A lone tryptophan sits on a strand of the target, small ribosomal subunit protein bS6 from Alphaproteobacteria, within a site made of strands, loops and a short helical stretch. The binder is a nanobody, numbered sequentially rather than by an antibody scheme. All structures and binding outcomes here are computed predictions, not measurements.

Target sequence: MSNFELVCIYKAELNKQIQNKINENVEKSINEKGGKIIDKEIWGLKDLSYPINKSKKGFYIFFQIDIDSRELAKLNNALNLEENIIRHMAIKVEKHETLPTIMAEQKTN

Starting nanobody: QVQLQESGGGLVQAGGSLRLSCAASGNIFSSFLFGWYRQAPGKEREFVAAIEIDKMTWYADSVKGRFTISRDNAKNTVYLQMNSLKPEDTAVYYCASSLSRYWGQGTQVTVSS

Predicted structure:
Amino acid sequence: MSNFELVCIYKAELNKQIQNKINENVEKSINEKGGKIIDKEIWGLKDLSYPINKSKKGFYIFFQIDIDSRELAKLNNALNLEENIIRHMAIKVEKHETLPTIMAEQKTN
Amino acid sequence: QVQLQESGGGLVQAGGSLRLSCAASGNIFSSFLFGWYRQAPGKEREFVAAIEIDKMTWYADSVKGRFTISRDNAKNTVYLQMNSLKPEDTAVYYCASSLSRYWGQGTQVTVSS
């Protein structure tokens, strides 16, 4: 078991129901690989300083996960199959810090 | 453990430029996101700029077009190029990892009118 920070970027035009379904599927995939979701945080819709798949916006979500490093490749493959995830990145960390991060979504004005 | 060291602050006239650096030291893991914050006397710490590992960037509206954040992933170093400085940019500038509570000691930037 190693500690990872997983950032996923979804297509900007998705409604909340679809976003939540993708979140559930990501969490299910982690659990099926013997991993654990420690916490998660919505970073929200962000303007992109360069485009991803011709999109100029992306919806960011952050997961704190524990998973076997050898299972991470399988997780990455599963995430690649989700068409609504335009990017995902996992970074090994020494420990998970207490949320919130500086990127936490602010309440809508 | 990650430790962050800010440098490059100083006294500069309005309209001038400074380049801040934030170097990570010790045994360092990659961080997805680094950011710069600033705190003027008697004010809350405010967000300035952030950059993620694939070099996507974000800026506070007050600094857009004047400040540029960049990172060198091989050196685990983040830079803040500050141009067209104004007296209201005067503050202690802090570098932070967005995913942890590691903060530097800060570097003072003073912009005289």

Each step makes replacements in the nanobody and compares the variant with the parent sequence, the best design so far.

## Step 1: F32Y

What does adding a hydroxyl to CDR1 with F32Y do?

Result: It is predicted to impair binding. The binder's Phe32 rests on the target's Val7, Trp43, Met89 and Ile91. The variant cannot be placed reliably, perhaps because this nonpolar patch offers a hydroxyl no partner.

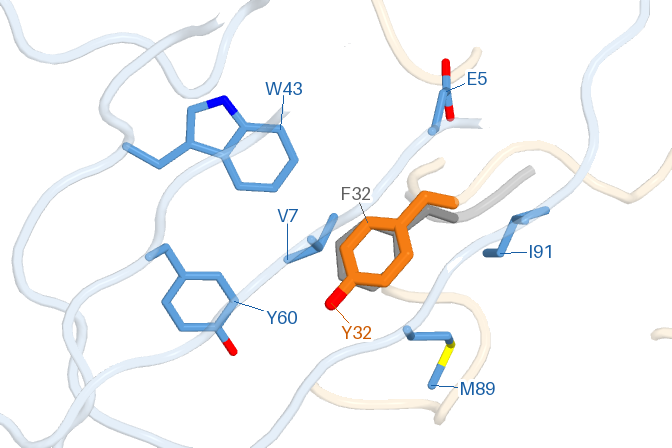
F32Y, with the old side chain gray, the new one orange and target residues, including Val7, Trp43, Met89 and Ile91, blue. Throughout, dashed lines are the polar contacts of just the one model drawn; the text counts only contacts that most of the models share.

## Step 2: T57I and S98G

How does T57I in CDR2 fare together with S98G in CDR3?

Result: The pair scores below the parent sequence, with an uncertain pose. The binder's Thr57 hydrogen-bonds to target Ser49 through both backbone and side chain, and isoleucine lacks the hydroxyl. Binder Ser98 only grazes target Thr101 and Ile102, but glycine could loosen the loop. Either replacement may be responsible.

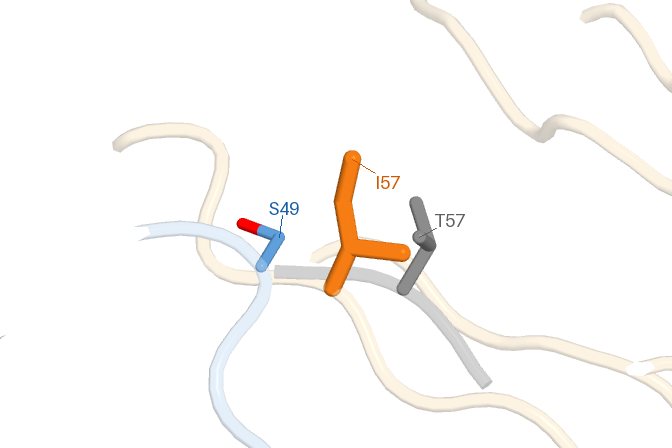
T57I beside target Ser49.

## Step 3: F32L and M56Y

What follows from F32L in CDR1 plus M56Y in CDR2?

Result: Together they are predicted to destabilize the complex, and no dependable pose emerges. Leucine offers the target's Trp43 patch less surface. The binder's flexible Met56 fits against target Leu48, Ser49, Tyr50 and Ile52, where a rigid ring may sit poorly. Their effects cannot be separated.

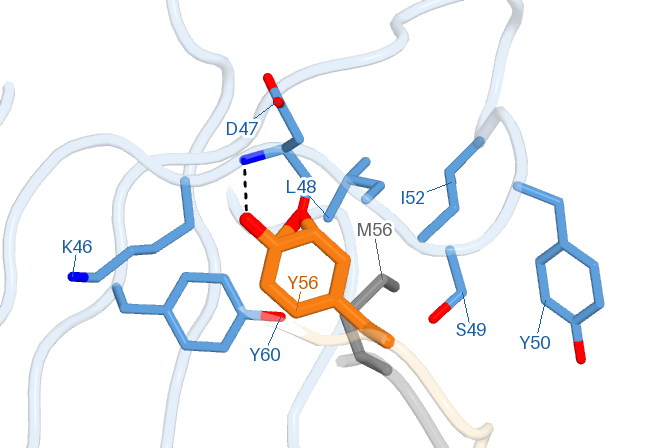
M56Y near target Leu48, Ser49, Tyr50 and Ile52.

## Step 4: F34M and S98T

What happens with F34M in CDR1 and S98T in CDR3?

Result: The pair is predicted to improve binding and becomes the parent sequence. Where serine made only glancing contact, the binder's Thr98 packs against target Phe62 and Thr101 and forms a backbone hydrogen bond with target Ile102. Binder Met34 brushes that isoleucine, whereas Phe34 had no lasting contact. Binder Leu99 also trades target Glu5 for target Leu99. Threonine's extra methyl and preference for extended backbones may help, but neither replacement is tested alone.

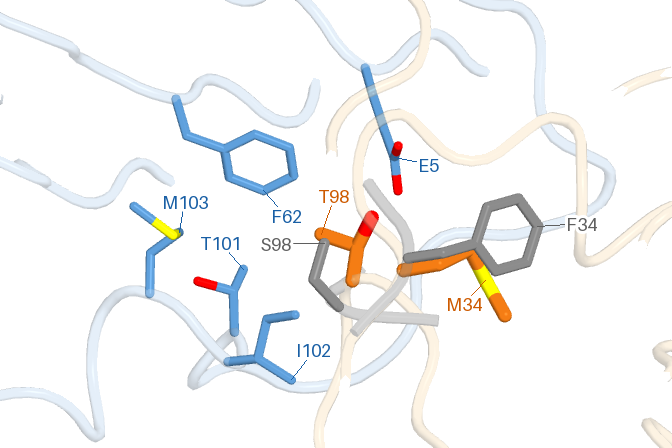
S98T and F34M with target Phe62, Thr101 and Ile102.

## Step 5: W58S

How does shrinking a CDR2 side chain with W58S turn out?

Result: The variant scores far below the parent sequence. The binder's Trp58 lies against target Lys46, Tyr60 and Met103 and hydrogen-bonds to the backbone of target Asp47. Serine is probably too small to do either job, and the model finds no convincing placement.

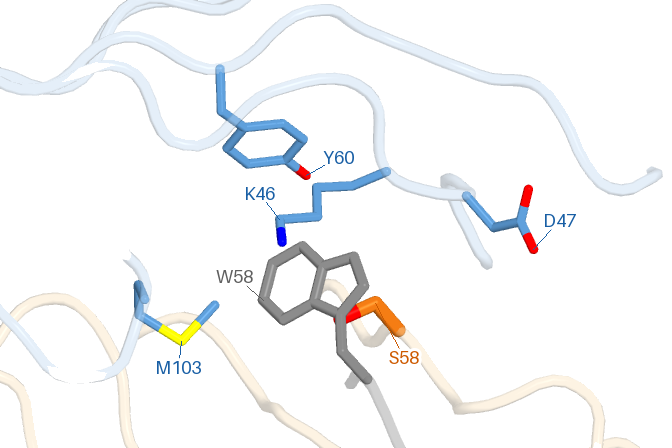
W58S among target Lys46, Asp47, Tyr60 and Met103.

## Step 6: T57L

What is the effect of T57L alone in CDR2?

Result: It is predicted to impair binding severely, leaving the pose unresolved. Like isoleucine earlier, leucine cannot supply threonine's side-chain hydrogen bond to target Ser49. This suggests that a small polar group suits the position.

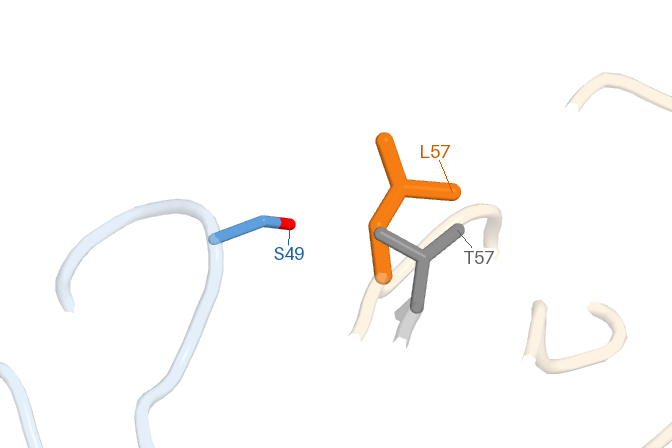
T57L next to target Ser49.

## Step 7: S100F

What comes of placing a ring in CDR3 with S100F?

Result: A large destabilization of the complex is predicted. The binder's Ser100 only skims target Pro100, Thr101 and Ile102, so there is little contact to lose. Phenylalanine may crowd that stretch, though no reliable pose exists to confirm it.

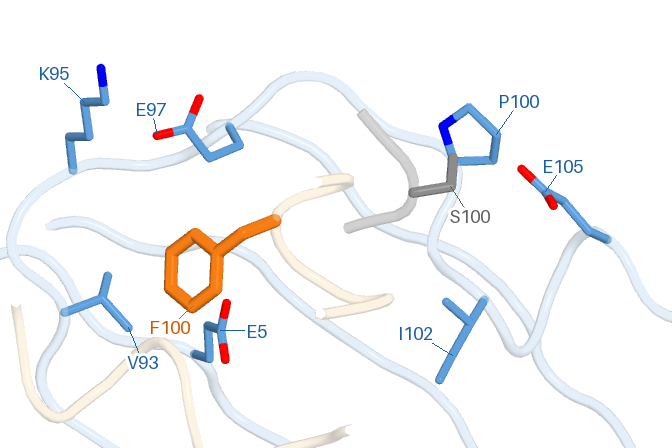
S100F in an overlay near target Pro100 and Ile102.

## Step 8: L33E and D54L

What if L33E adds a charge to CDR1 while D54L removes one from CDR2?

Result: The pair scores far below the parent sequence and cannot be positioned with confidence. The binder's Leu33 contacts target Ile102 and Met103, unpromising neighbors for a carboxylate. Binder Asp54 makes a backbone hydrogen bond to target Tyr50 and a salt bridge to target Arg87, and leucine cannot form the latter. Either mismatch could matter.

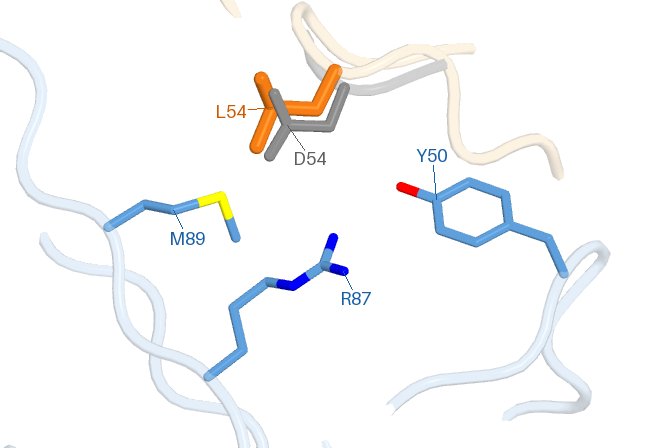
D54L in an overlay with target Tyr50, Arg87 and Met89.

## Step 9: N27F

How does CDR1 respond to N27F?

Result: The replacement is predicted to impair binding greatly. The binder's Asn27 lies against target Glu94, a charged neighbor that may prefer an amide to a nonpolar ring. With the variant's pose uncertain, that one contact does not fully explain so large an effect.

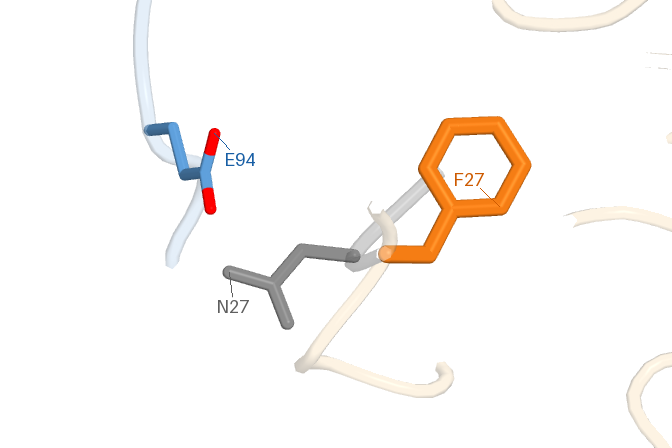
N27F in an overlay beside target Glu94.

## Step 10: G35Y

What does giving a CDR1 glycine a side chain, through G35Y, do?

Result: It is predicted to destabilize the complex sharply, and no clear pose results. The binder's Gly35 just reaches target Ile102. Having no side chain may leave room for that isoleucine, which tyrosine would obstruct.

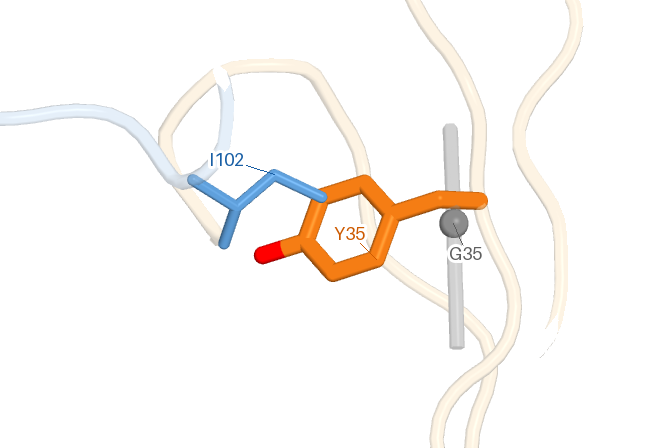
G35Y close to target Ile102.

## Step 11: T57E and S100E

How do two glutamates, T57E in CDR2 and S100E in CDR3, fare?

Result: They score far below the parent sequence, without a trustworthy placement. Long, charged side chains replace short hydroxyl-bearing ones, one bonded to target Ser49 and the other grazing target Pro100 through Ile102. Both could fit poorly, and the blame cannot be assigned.

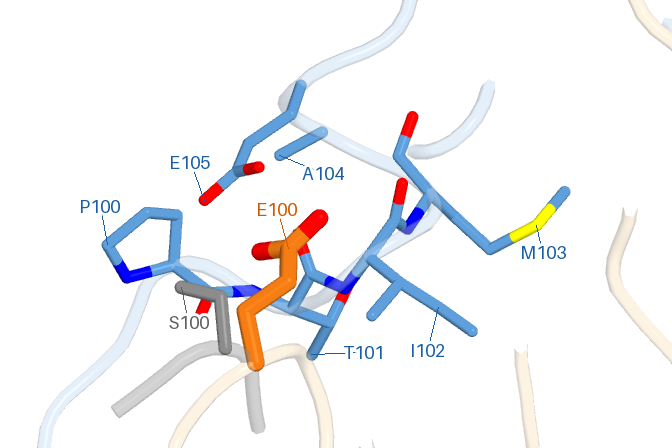
S100E in an overlay along target Pro100 to Glu105.

## Step 12: T98E

What happens when T98E puts a charge in CDR3?

Result: Binding is predicted to be greatly impaired. The binder's Thr98 nestles against target Phe62 and Thr101, its backbone bonded to target Ile102. The glutamate variant has no settled pose, plausibly because burying a charge here is costly, especially with target Glu5 nearby.

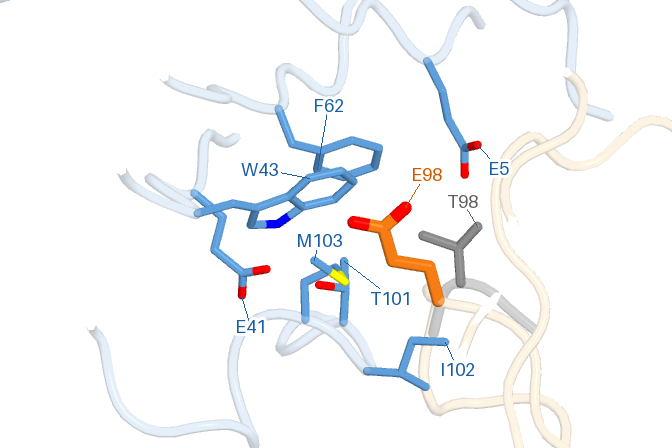
T98E with target Glu5, Phe62, Thr101 and Ile102.

## Step 13: F32A and L33F

What is the effect of shifting CDR1's ring along one position with F32A and L33F?

Result: The variant scores far below the parent sequence, and its placement is doubtful. Alanine would leave the target's Trp43 patch largely uncovered, while phenylalanine may be too bulky where leucine meets target Ile102 and Met103. The pairing hides each one's share.

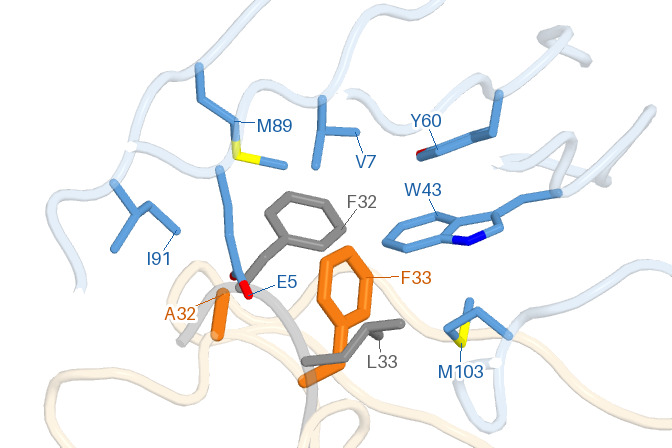
F32A and L33F near target Val7, Trp43, Ile91 and Met103.

## Step 14: N27I and Y102F

What follows from N27I in CDR1 combined with Y102F in CDR3?

Result: The pair is predicted to destabilize the complex greatly, with no dependable pose. Both remove polar groups beside target glutamates: binder Asn27 touches Glu94, and binder Tyr102 packs against and hydrogen-bonds to Glu97. This step cannot tell the two apart.

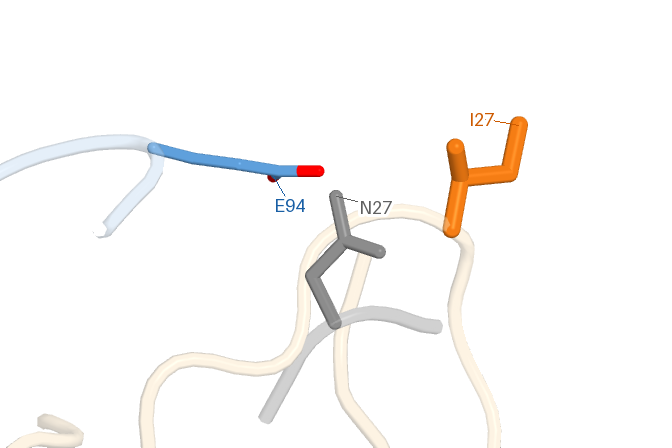
N27I in an overlay next to target Glu94.

## Step 15: Y102F

What does Y102F do by itself?

Result: It scores about level with the parent sequence and is not kept. Phenylalanine holds no steady contact with target Glu97, and the packing between binder Leu99 and target Leu99 also goes. These contacts appear dispensable, which points to N27I, or the combination, as the previous step's problem.

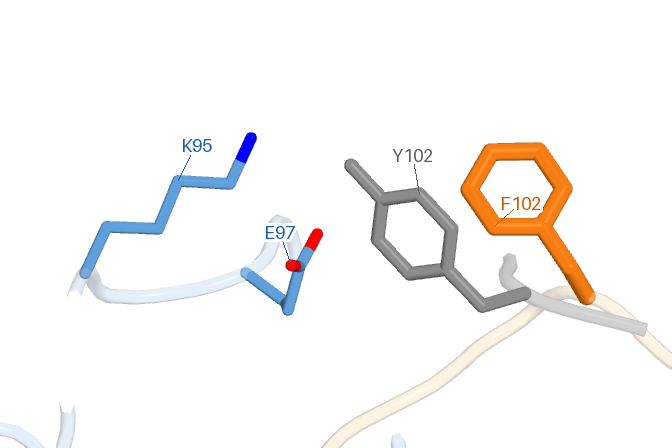
Y102F with target Lys95 and Glu97.

## Step 16: S31I

How does a branched, nonpolar side chain in CDR1, from S31I, turn out?

Result: It is predicted to stabilize the complex and joins the parent sequence. The binder's Ser31 brushes target Glu5 and Ile91, while isoleucine has no persistent target contact. However, binder Phe29 gains packing against target Lys92, Val93 and Glu94, so the benefit may come indirectly from a repositioned loop.

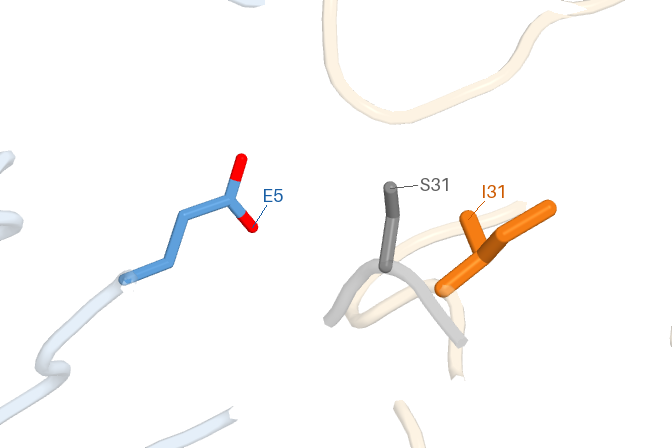
S31I near target Glu5.

## Step 17: L99S

What comes of trimming a CDR3 side chain with L99S?

Result: The variant scores above the parent sequence and takes its place. The binder's Leu99 by now leans on target Glu97, which serine only grazes. Contacts alone do not explain the gain, though a small polar residue may suit this acidic neighbor better.

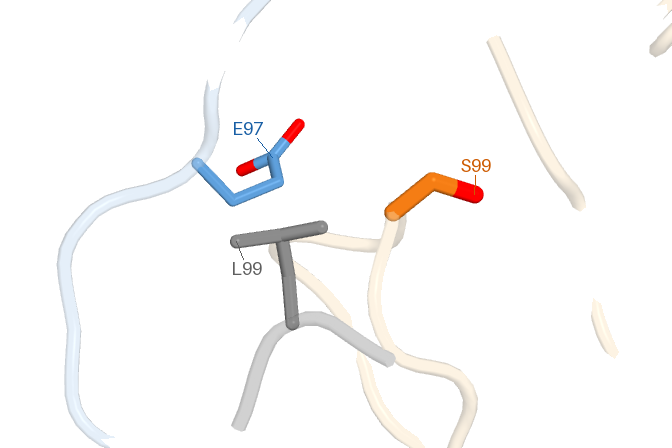
L99S in an overlay beside target Glu97.

## Step 18: S100T

What does adding a methyl to CDR3 with S100T do?

Result: Predicted binding is essentially unchanged, so the parent sequence stays. The binder's Ser100 has no steady contact at this stage. Threonine packs against target Thr101 and Ile102 and hydrogen-bonds to the backbone of target Pro100 through both backbone and side chain. Extra contacts evidently need not bring a predicted gain.

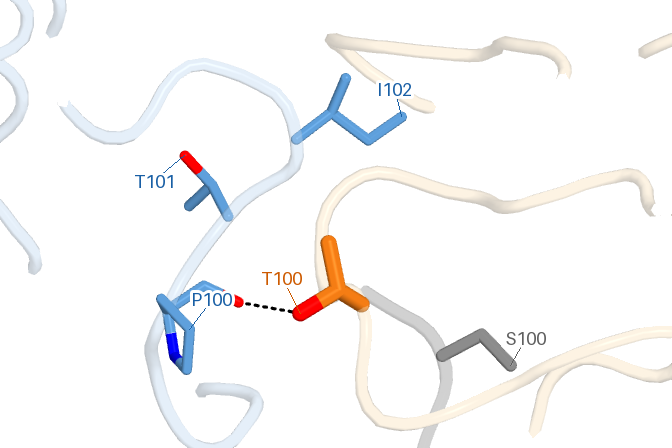
S100T in an overlay with target Pro100, Thr101 and Ile102.

## Step 19: F32L and R101P

How does F32L in CDR1 fare alongside R101P in CDR3?

Result: The pair is predicted to impair binding severely, and the pose is uncertain. Leucine again removes the ring that covers target Val7, Trp43, Met89 and Ile91. The binder's Arg101 has no lasting target contact, but proline could distort its loop, so either may contribute.

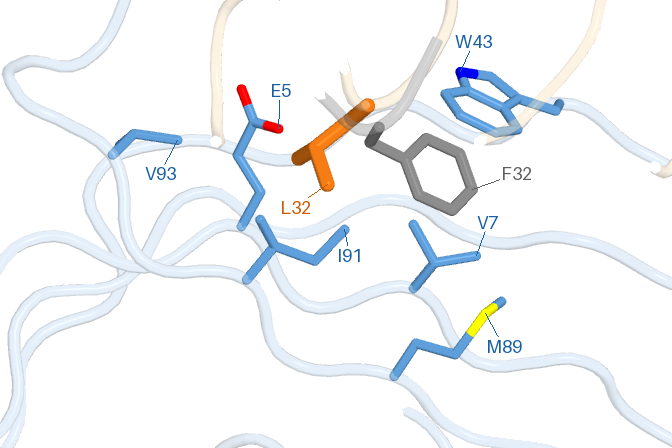
F32L in an overlay with target Val7, Trp43, Met89 and Ile91.

## What the predictions favor

The best design carries S31I, F34M, S98T and L99S. It scores far above the starting nanobody, and its modelled interface is moderately confident.

Final nanobody: QVQLQESGGGLVQAGGSLRLSCAASGNIFSIFLMGWYRQAPGKEREFVAAIEIDKMTWYADSVKGRFTISRDNAKNTVYLQMNSLKPEDTAVYYCASTSSRYWGQGTQVTVSS

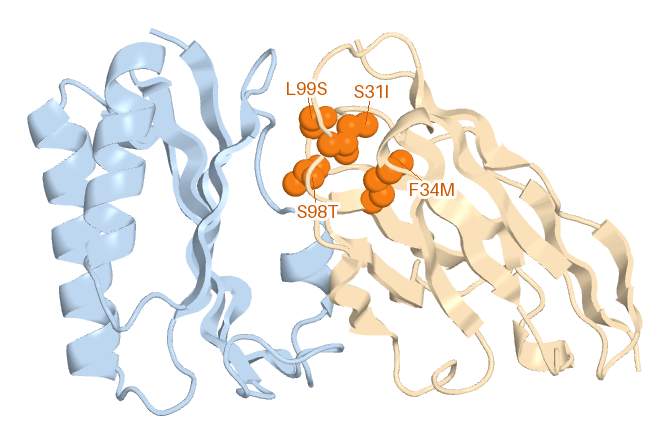
The final complex, with the target pale blue, the binder pale orange and side chains that differ from the start as orange spheres.

The predictions favor a nonpolar core in CDR1. Binder Phe32 covers target Val7, Trp43, Met89 and Ile91, and binder Leu33 meets target Trp43, Ile102 and Met103. Binder Phe29 extends the interface to target Lys92 through Glu94, apparently helped by Ile31 in its own loop.

CDR2 combines packing with polar bonds. The modelled interface uses binder Asp54 against target Arg87, flexible Met56 along the target's Leu48 to Ile52 loop, and Thr57's hydroxyl at target Ser49. The binder's large Trp58 bridges target Asp47, Tyr60 and Met103. Evidence for binder Leu33, Asp54 and Met56 comes only from contacts and paired replacements.

In CDR3, the predictions favor compact, uncharged residues: threonine at 98 against target Phe62 and Thr101, serine at 99, and serine or threonine at 100. From the framework, binder Tyr37 reaches target Ile102 and Glu105, and binder Phe47 touches target Gln106.

On the binder, the predictions argue against bulk at 35 or 100, glutamate at 98, nonpolar replacements at 27 or 57, shrinking Trp58, and even an added hydroxyl on Phe32.